User: A methionine flanked by basic residues marks this site on Altered inheritance of mitochondria protein 41 from Venturia. How does this 65-residue minibinder meet it?

Target: MASRILNRLLLPSFSQSRPAVTRQCLQCRYSSTETTASPILAKLRDDLKGAMRTKDQARLSVLRSVLADITNLSKTASPVKDDLALLSLLRKRIGSAKGAVEEFRKANRADLVEKEQRQLDILDEYASGVKTTDVEDIRTAVKSAIETLKGAGGNVVLPEVLKSAMASLEGQPVQKSEVVRLVKEELGMS

Starting binder: MSRLERILEEPMPALIERHRRLQRRIVRAPGEDAERAERAYRRVERFVERLFDDFNRLLDEEEAQ

Predicted complex (target, then binder):
């Protein structure tokens, strides 16, 4: 009996030598995918441990699914390299989750609706944390592109306005789909 | 690879995917197939809970050292 108590005194010092090495190995593994350490991606990794700690199955499911998608895309020509690619991934999952909520609601499964709604809320939380160019700044760039094309005597049409607006927004975190939407609005389309 | 990292990397991704497929079968499949999917879904949930418990037990042991 006493020998098992004494063995506890030897184990603590042995365990404590590992944490720094583990952190560096995890960092090296992720760096090899050319993934820039984005704030939201780092948050996803940290939150994975927290979800396990709090037994939050909904958050865990979201995090593992998103991380698995990132891993699968790293094997393609279109890896998740920045926050905008991550935002696109999250928005695709949000659309899918909304469809699942409606499907479960039509099946009268309020328990599954609640679980899927919780996952949808978590996806919205992460998507809102992605830093993007403010809508009004995009609108200003679109209006400026329209004015520039009018001044130059060019055609004020969707492709030309979009090309000009994207050029002025180069280097800013903006999704092309948002710019297209705002160009359509400013041109009075659909 | 630590036992904590093995729990995160090995069983959890596959269980999450199976959990989602079973949810869809519960609402899409006819009669007895939906019932089988419901039972399998509940088994996966119980297994996930045991993995949470194992993870937190190991983490508590590591923090106590």
């Amino acid at each position: 009996m006493a020998s098992r108590i004494l063995n506890r005194l030897l184990l603590p010092s042995f365990s404590q030598s590992r944490p720094a090495v583990t952190r560096q190995c995890l960092q090296c593994r992720y760096s090899s995918t050319e993934t820039t350490a984005s704030p939201i991606l780092a948050k996803l990794r940290d939150d994975l441990k927290g979800a396990m700690r709090t037994k939050d199955q909904a958050r865990l499911s979201v995090l593992r699914s998103v991380l698995a998608d990132i891993t699968n895309l790293s094997k393609t020509a279109s890896p998740v390299k920045d926050d905008l690619a991550l935002l696109s991934l999250l928005r695709k999952r949000i659309g899918s989750a909304k469809g699942a909520v409606e499907e479960f609601r039509k099946a009268n499964r309020a328990d599954l609706v609640e679980k899927e709604q919780r996952q949808l809320d978590i996806l919205d939380e992460y998507a809102s944390g992605v830093k993007t160019t403010d809508v009004e700044d995009i609108r200003t760039a679109v209006k400026s592109a329209i004015e520039t094309l009018k001044g130059a005597g060019g055609n004020v049409v969707l492709p030309e306005v979009l090309k000009s607006a994207m050029a002025s927004l180069e280097g800013q975190p903006v999704q092309k789909s948002e710019v297209v939407r705002l160009v359509k609005e400013e041109l009075g389309m659909s | 690879m630590s036992r904590l990292e093995r729990i995160l990397e090995e069983p959890m991704p596959a269980l999450i995917e199976r959990h989602r497929r079973l949810q869809r079968r519960i609402v899409r499949a006819p009669g007895e197939d939906a019932e089988r999917a419901e039972r399998a879904y509940r088994r996966v949930e119980r297994f996930v809970e045991r993995l949470f418990d194992d993870f937190n037990r190991l983490l508590d042991e590591e923090e106590a050292q």

Model: Its two helices pack around the target's Met52 and Leu60 at one end and Phe104 at the other, with salt bridges along the edges. All structures and mutation effects here are computed, not measured.

User: How does Arg24 to Phe change affinity for the target?

Model: It probably raises it. The arginine only grazes the target's Ser96, whereas phenylalanine rests on Ala100 and Phe104, a nonpolar patch that likely suits a ring. This mutant becomes the running best.

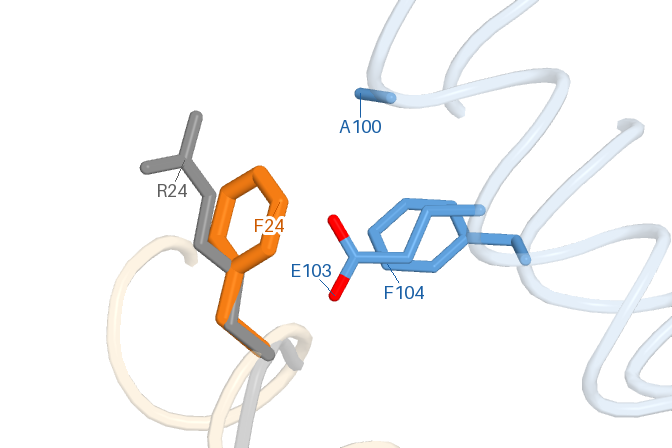
Arg24 to Phe near Ala100, Glu103 and Phe104, with the old side chain gray, the new one orange and target residues blue. Each close-up shows one of several predicted models, with close polar atoms joined by dashes; only those that persist from model to model count as bonds in the text.

User: Could Glu5 to Asp cost the binder some of its grip?

Model: No, the predicted grip stays as before. Neither acid makes a lasting target contact, and the mutation is set aside.

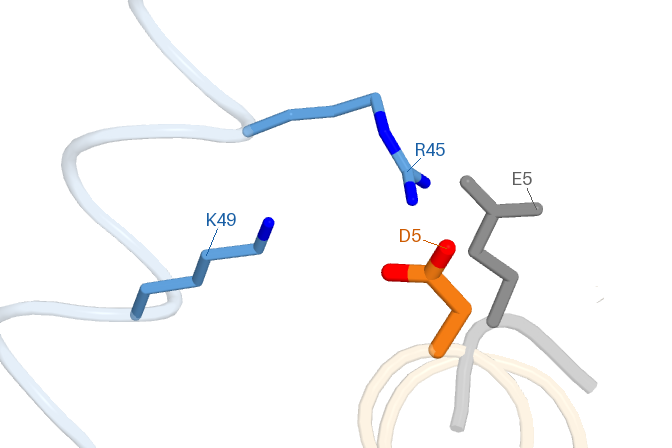
Glu5 to Asp, with the target's Arg45 and Lys49.

User: Is the binder improved by Val27 to Gln?

Model: It appears not; predicted binding worsens sharply. Valine nestles against the target's Glu103, Phe104 and Ala107, and a longer, polar side chain may fit poorly there. The mutant's placement is too uncertain to describe new contacts.

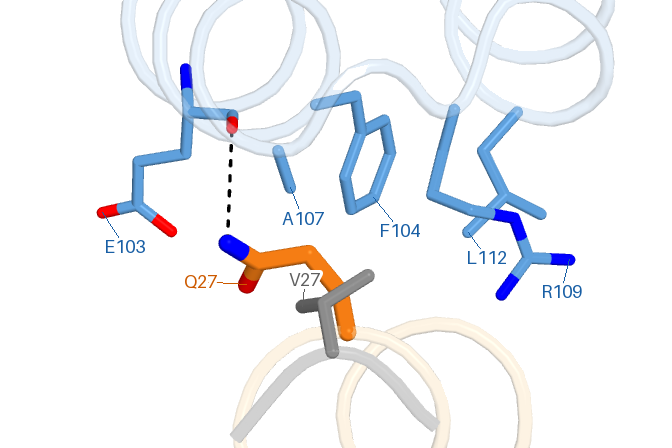
Val27 to Gln, with the target's Glu103, Phe104 and Ala107.

User: Does Arg21 to His strengthen binding?

Model: No, modelled binding stays about the same. Neither residue steadily engages the target, and Arg21 stays.

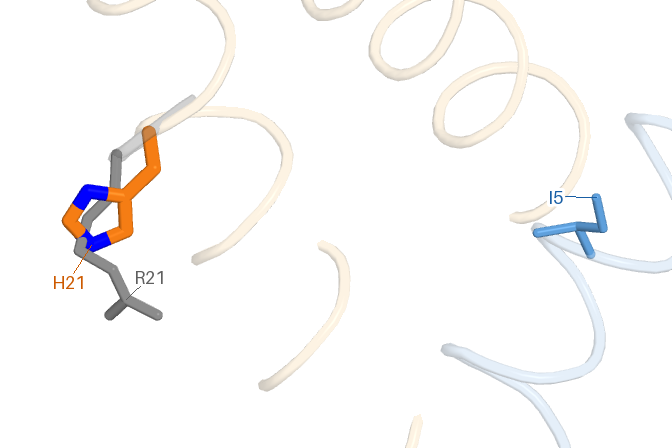
Arg21 to His, with the target's Ile5.

User: With Phe24 to Leu, is binding tightened or loosened?

Model: Loosened, by the look of the prediction. Leucine still reaches the target's Phe104 but loses Ala100, and the binder's Val27 slips off Glu103. The larger ring seems to cover this patch better, so it stays.

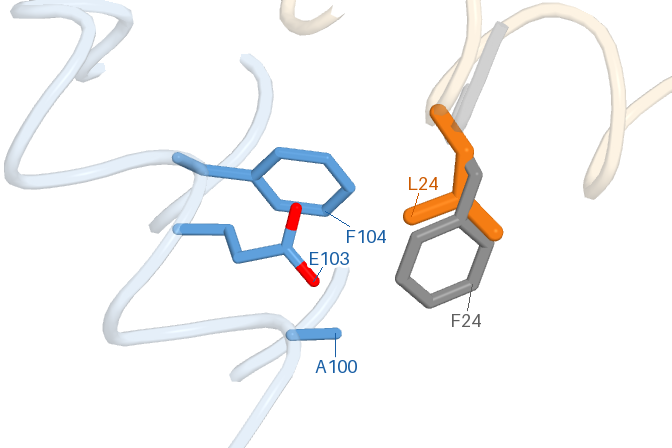
Phe24 to Leu, with the target's Ala100, Glu103 and Phe104.

User: How does Phe55 to Trp change affinity?

Model: It is predicted to raise it. Phenylalanine touches only the target's Met52, while tryptophan also spans Lys49 and Arg53, whose long side chains can lie against a broad ring. This is the new running best.

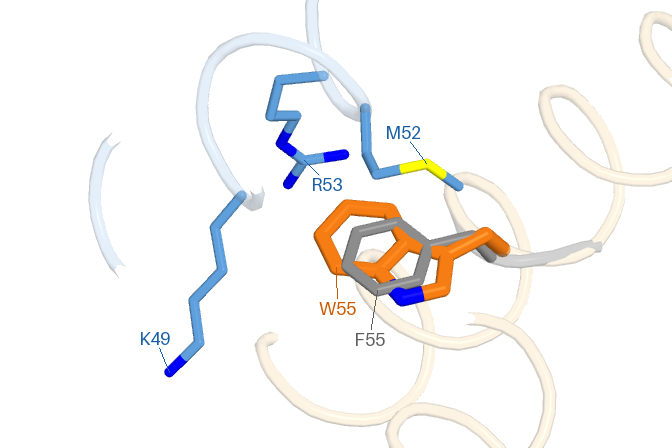
Phe55 to Trp, with the target's Lys49, Met52 and Arg53.

User: Could Leu8 to Phe cost some grip?

Model: Yes, the predicted grip loosens greatly. Leucine packs on the target's Met52, with a backbone hydrogen bond to Arg64. Here phenylalanine loses that bond and hardly reaches Met52, and the binder's His19 and Trp55 lose contacts with Gln57 and Arg53, respectively. The ring seems to sit poorly in this mutant.

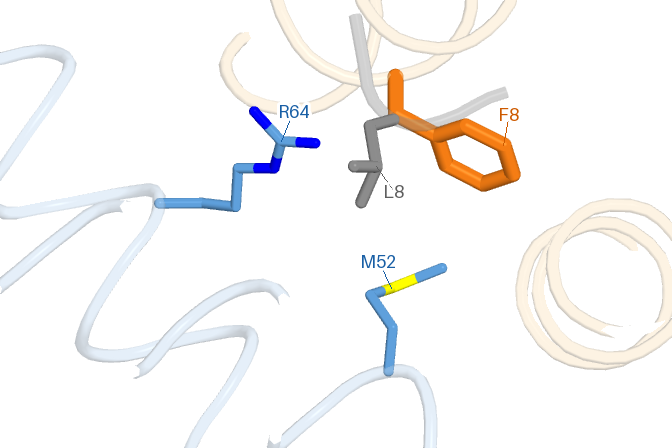
Leu8 to Phe, with the target's Met52 and Arg64.

User: Is the binder improved by Glu49 to Trp, Phe52 to Tyr and Glu63 to Thr together?

Model: It appears not; predicted binding is far weaker. The binder shifts, and Trp49 occupies the target's Lys55 and Gln57, where Phe52 used to pack. Tyr52 keeps Met52 and Leu60, but the binder's Met12 loses both, and Thr63 gives up the salt bridge to Arg53. No single mutation can be blamed.

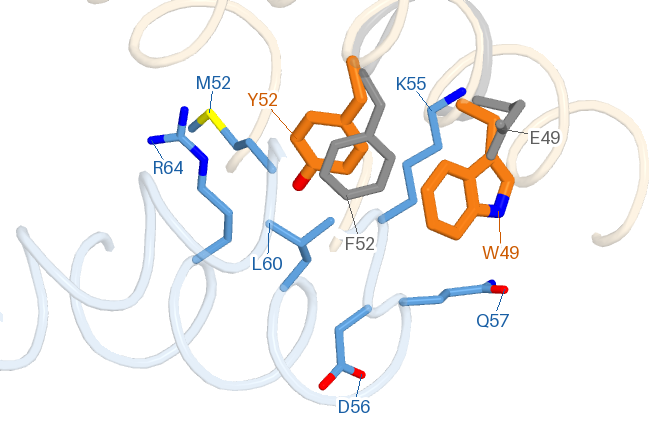
Phe52 to Tyr and Glu49 to Trp, with the target's Met52, Lys55, Gln57 and Leu60.

User: Does Val48 to Ile strengthen binding?

Model: No, computed binding is about the same. Both lean on the target's Gln57 and the extra carbon finds no new partner, so valine stays.

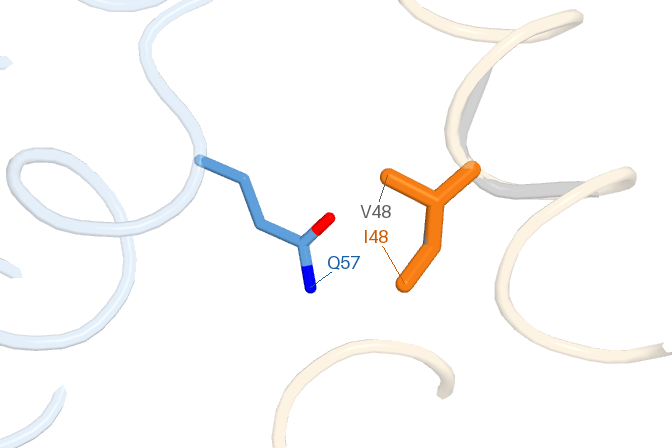
Val48 to Ile, with the target's Gln57.

User: With Arg28 to Met, Glu49 to Asp and Phe52 to Tyr, is binding tightened or loosened?

Model: Much loosened, in the prediction. Met28 forfeits the salt bridge to the target's Glu103, although Asp49 bonds with Lys55 and Gln57. Tyr52 hydrogen-bonds to Arg64 in a shifted pose that pulls the binder's Met12 and Ile16 off Leu60. The new polar bonds apparently cannot repay these losses.

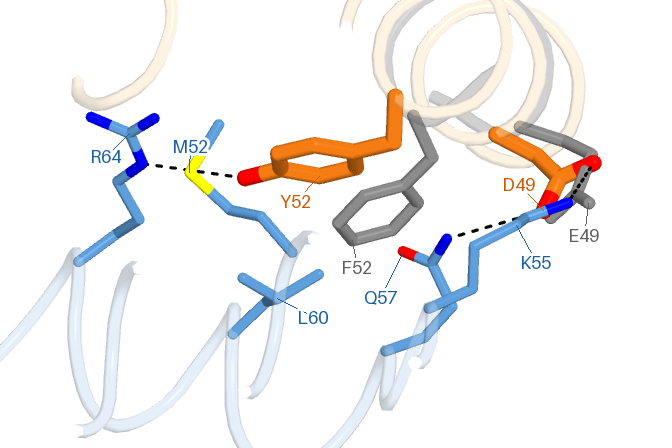
Phe52 to Tyr and Glu49 to Asp, with the target's Met52, Lys55, Gln57, Leu60 and Arg64.

User: How do Pro13 to Tyr, Glu49 to Asp and Phe52 to Ser change affinity?

Model: They probably lower it a great deal. Tyr13 extends from the target's Arg64 to Leu67 and Ala68, while Asp49 contributes little. Ser52 trades all the ring's packing for a hydrogen bond to Arg64, and the shifted binder's Leu8 and Met12 leave Met52. Losing Phe52 is a plausible cause, though position 49 also changes in every mutant lacking it.

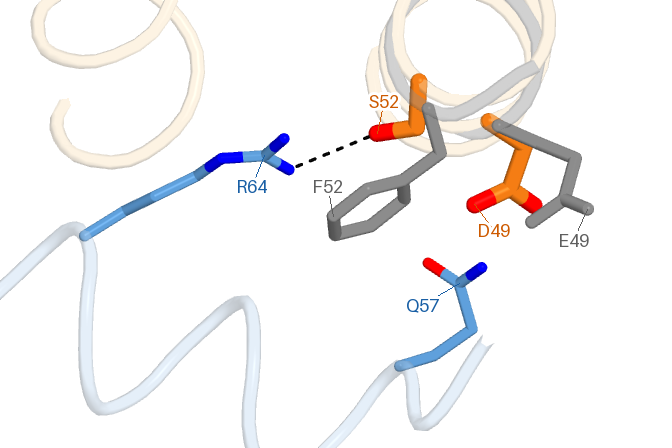
Phe52 to Ser and Glu49 to Asp, with the target's Gln57 and Arg64.

User: Could Leu8 to Met, His19 to Asp and Asn56 to Gln cost some grip?

Model: Yes, the modelled grip loosens. Met8 still meets the target's Met52, and Asp19 swaps a hydrogen bond to Gln57 for a salt bridge to Lys115. Gln56 rests on Lys55, abandoning asparagine's hydrogen bonds to Arg53 and the Met52 backbone. Those bonds may need the shorter amide, but that change is not isolated.

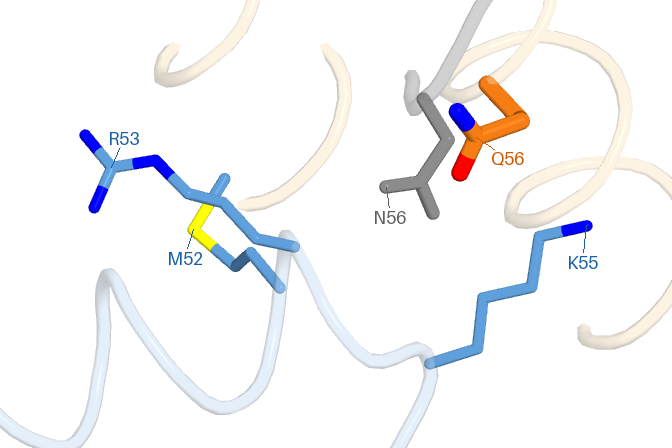
Asn56 to Gln, with the target's Met52, Arg53 and Lys55.

User: Is the binder improved by Arg20 to Pro?

Model: It appears not; expected binding drops steeply. The salt bridge to the target's Glu116 disappears, and the binder's Glu9, Met12 and His19 also lose contacts. Proline lacks the backbone hydrogen a helix needs and may distort this one.

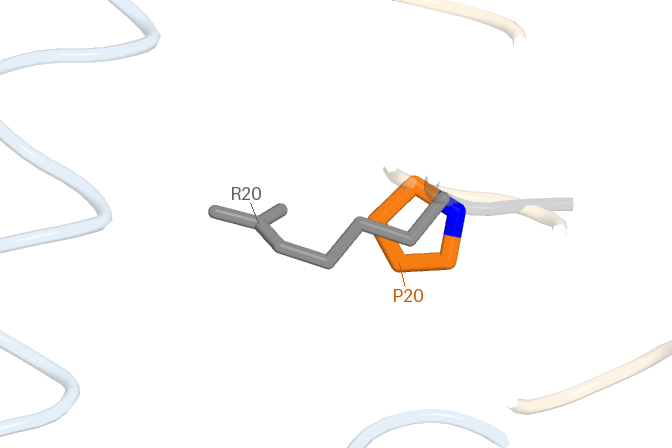
Arg20 to Pro, with no target residue near enough to draw.

User: Do Glu5 to Asp, Leu15 to Ala and His19 to Ser strengthen binding?

Model: Yes, predicted binding strengthens. Positions 5 and 15 have no steady target contact before or after. Ser19 drops histidine's hydrogen bond to the target's Gln57, while the binder's Glu45 gains one and Gln23 settles against Lys115. A smaller residue may make room for them, but the credit belongs to the set. All three enter the running best.

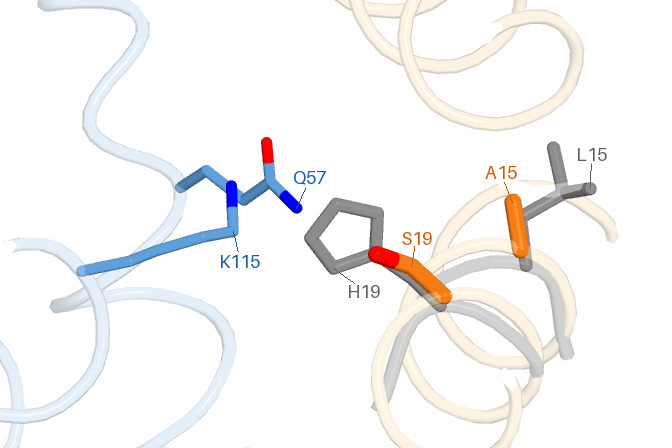
His19 to Ser and Leu15 to Ala, with the target's Gln57 and Lys115.

User: With Ile16 to Leu, is binding tightened or loosened?

Model: Seemingly neither, as modelled. Leucine keeps the target's Leu60 and exchanges Ser61 for Gln57, apparently an even trade. Isoleucine stays.

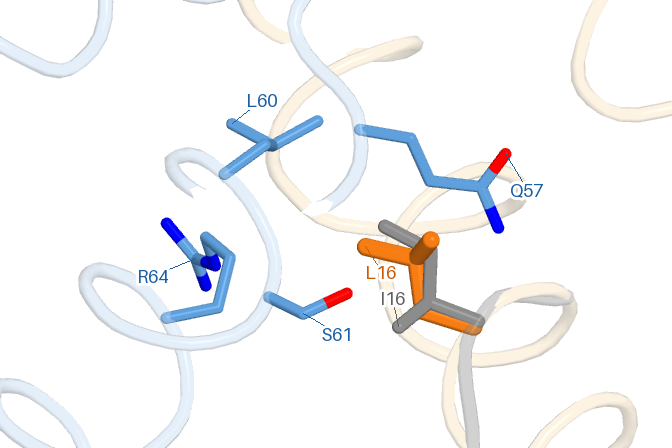
Ile16 to Leu, with the target's Gln57, Leu60 and Ser61.

User: How do Leu8 to Phe, Ile16 to Leu and Glu62 to Ala change affinity?

Model: They probably leave it unchanged, and none is kept. Leu16 makes the same trade, and position 62 stays out of contact. This time Phe8 packs on the target's Met52 and Leu48, with a backbone hydrogen bond to Arg64, so the ring's fit seems to depend on the surrounding sequence.

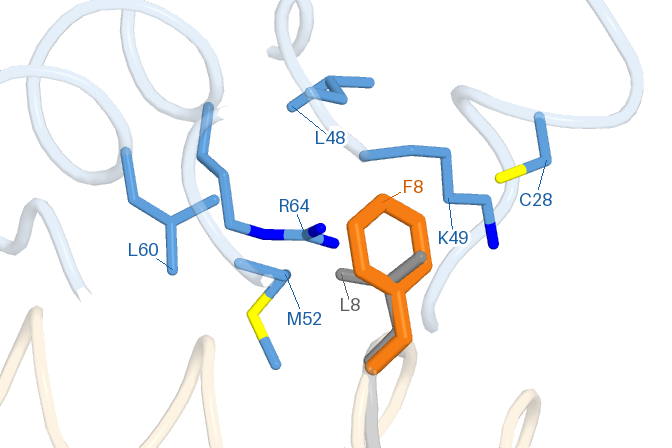
Leu8 to Phe, with the target's Leu48, Met52 and Arg64.

User: Could Glu63 to Asp cost some grip?

Model: No, the predicted grip holds. The shorter acid loses the salt bridge to the target's Arg53, but the binder's Asp60 also pairs with that arginine, perhaps making the bridge dispensable. Glu63 stays.

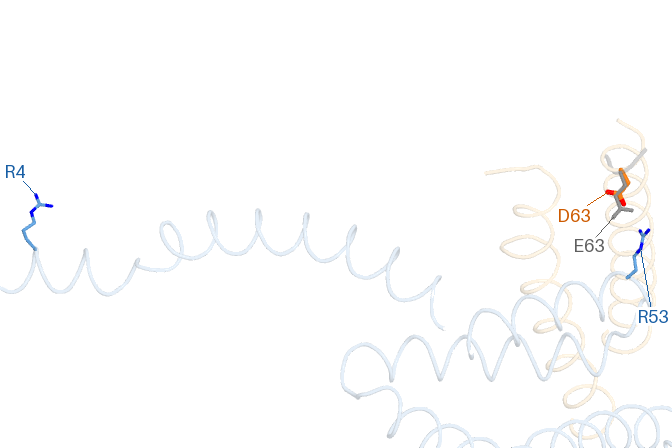
Glu63 to Asp, with the target's Arg4 and Arg53.

User: Which design is best overall?

Model: The one carrying Glu5 to Asp, Leu15 to Ala, His19 to Ser, Arg24 to Phe and Phe55 to Trp. It is predicted to bind far better than the start, through a confidently modelled interface.

Final binder: MSRLDRILEEPMPAAIERSRRLQFRIVRAPGEDAERAERAYRRVERFVERLFDDWNRLLDEEEAQ

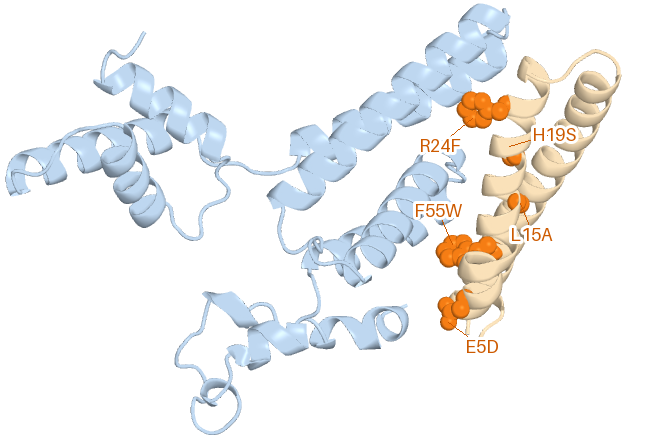
The final complex, with the target pale blue, the binder pale orange and the changed side chains as orange spheres.

User: What does this target want from a binder?

Model: The predictions favor nonpolar cover on two patches. The target's Met52 and Leu60 are enclosed by the binder's Leu8, Met12, Ile16, Phe52 and Trp55, with the larger ring preferred at 55. The target's Phe104 patch favors an aromatic residue at binder position 24 and compact valine over glutamine at 27.

Around these, the favored design keeps Asn56 bonded to the target's Met52 backbone and Arg53, and has a small Ser19. Binder acids face the target's Arg53, Lys55, Arg64, Arg109 and Lys115, while binder arginines meet Glu103, Asp111 and Glu116. Conservative changes at 5, 16, 21, 48 and 63 matter little.

The predictions argue against proline at 20, call for caution with a ring at 8, and disfavor replacing Phe52 and Glu49 together, which displaces the binder even when new polar bonds form.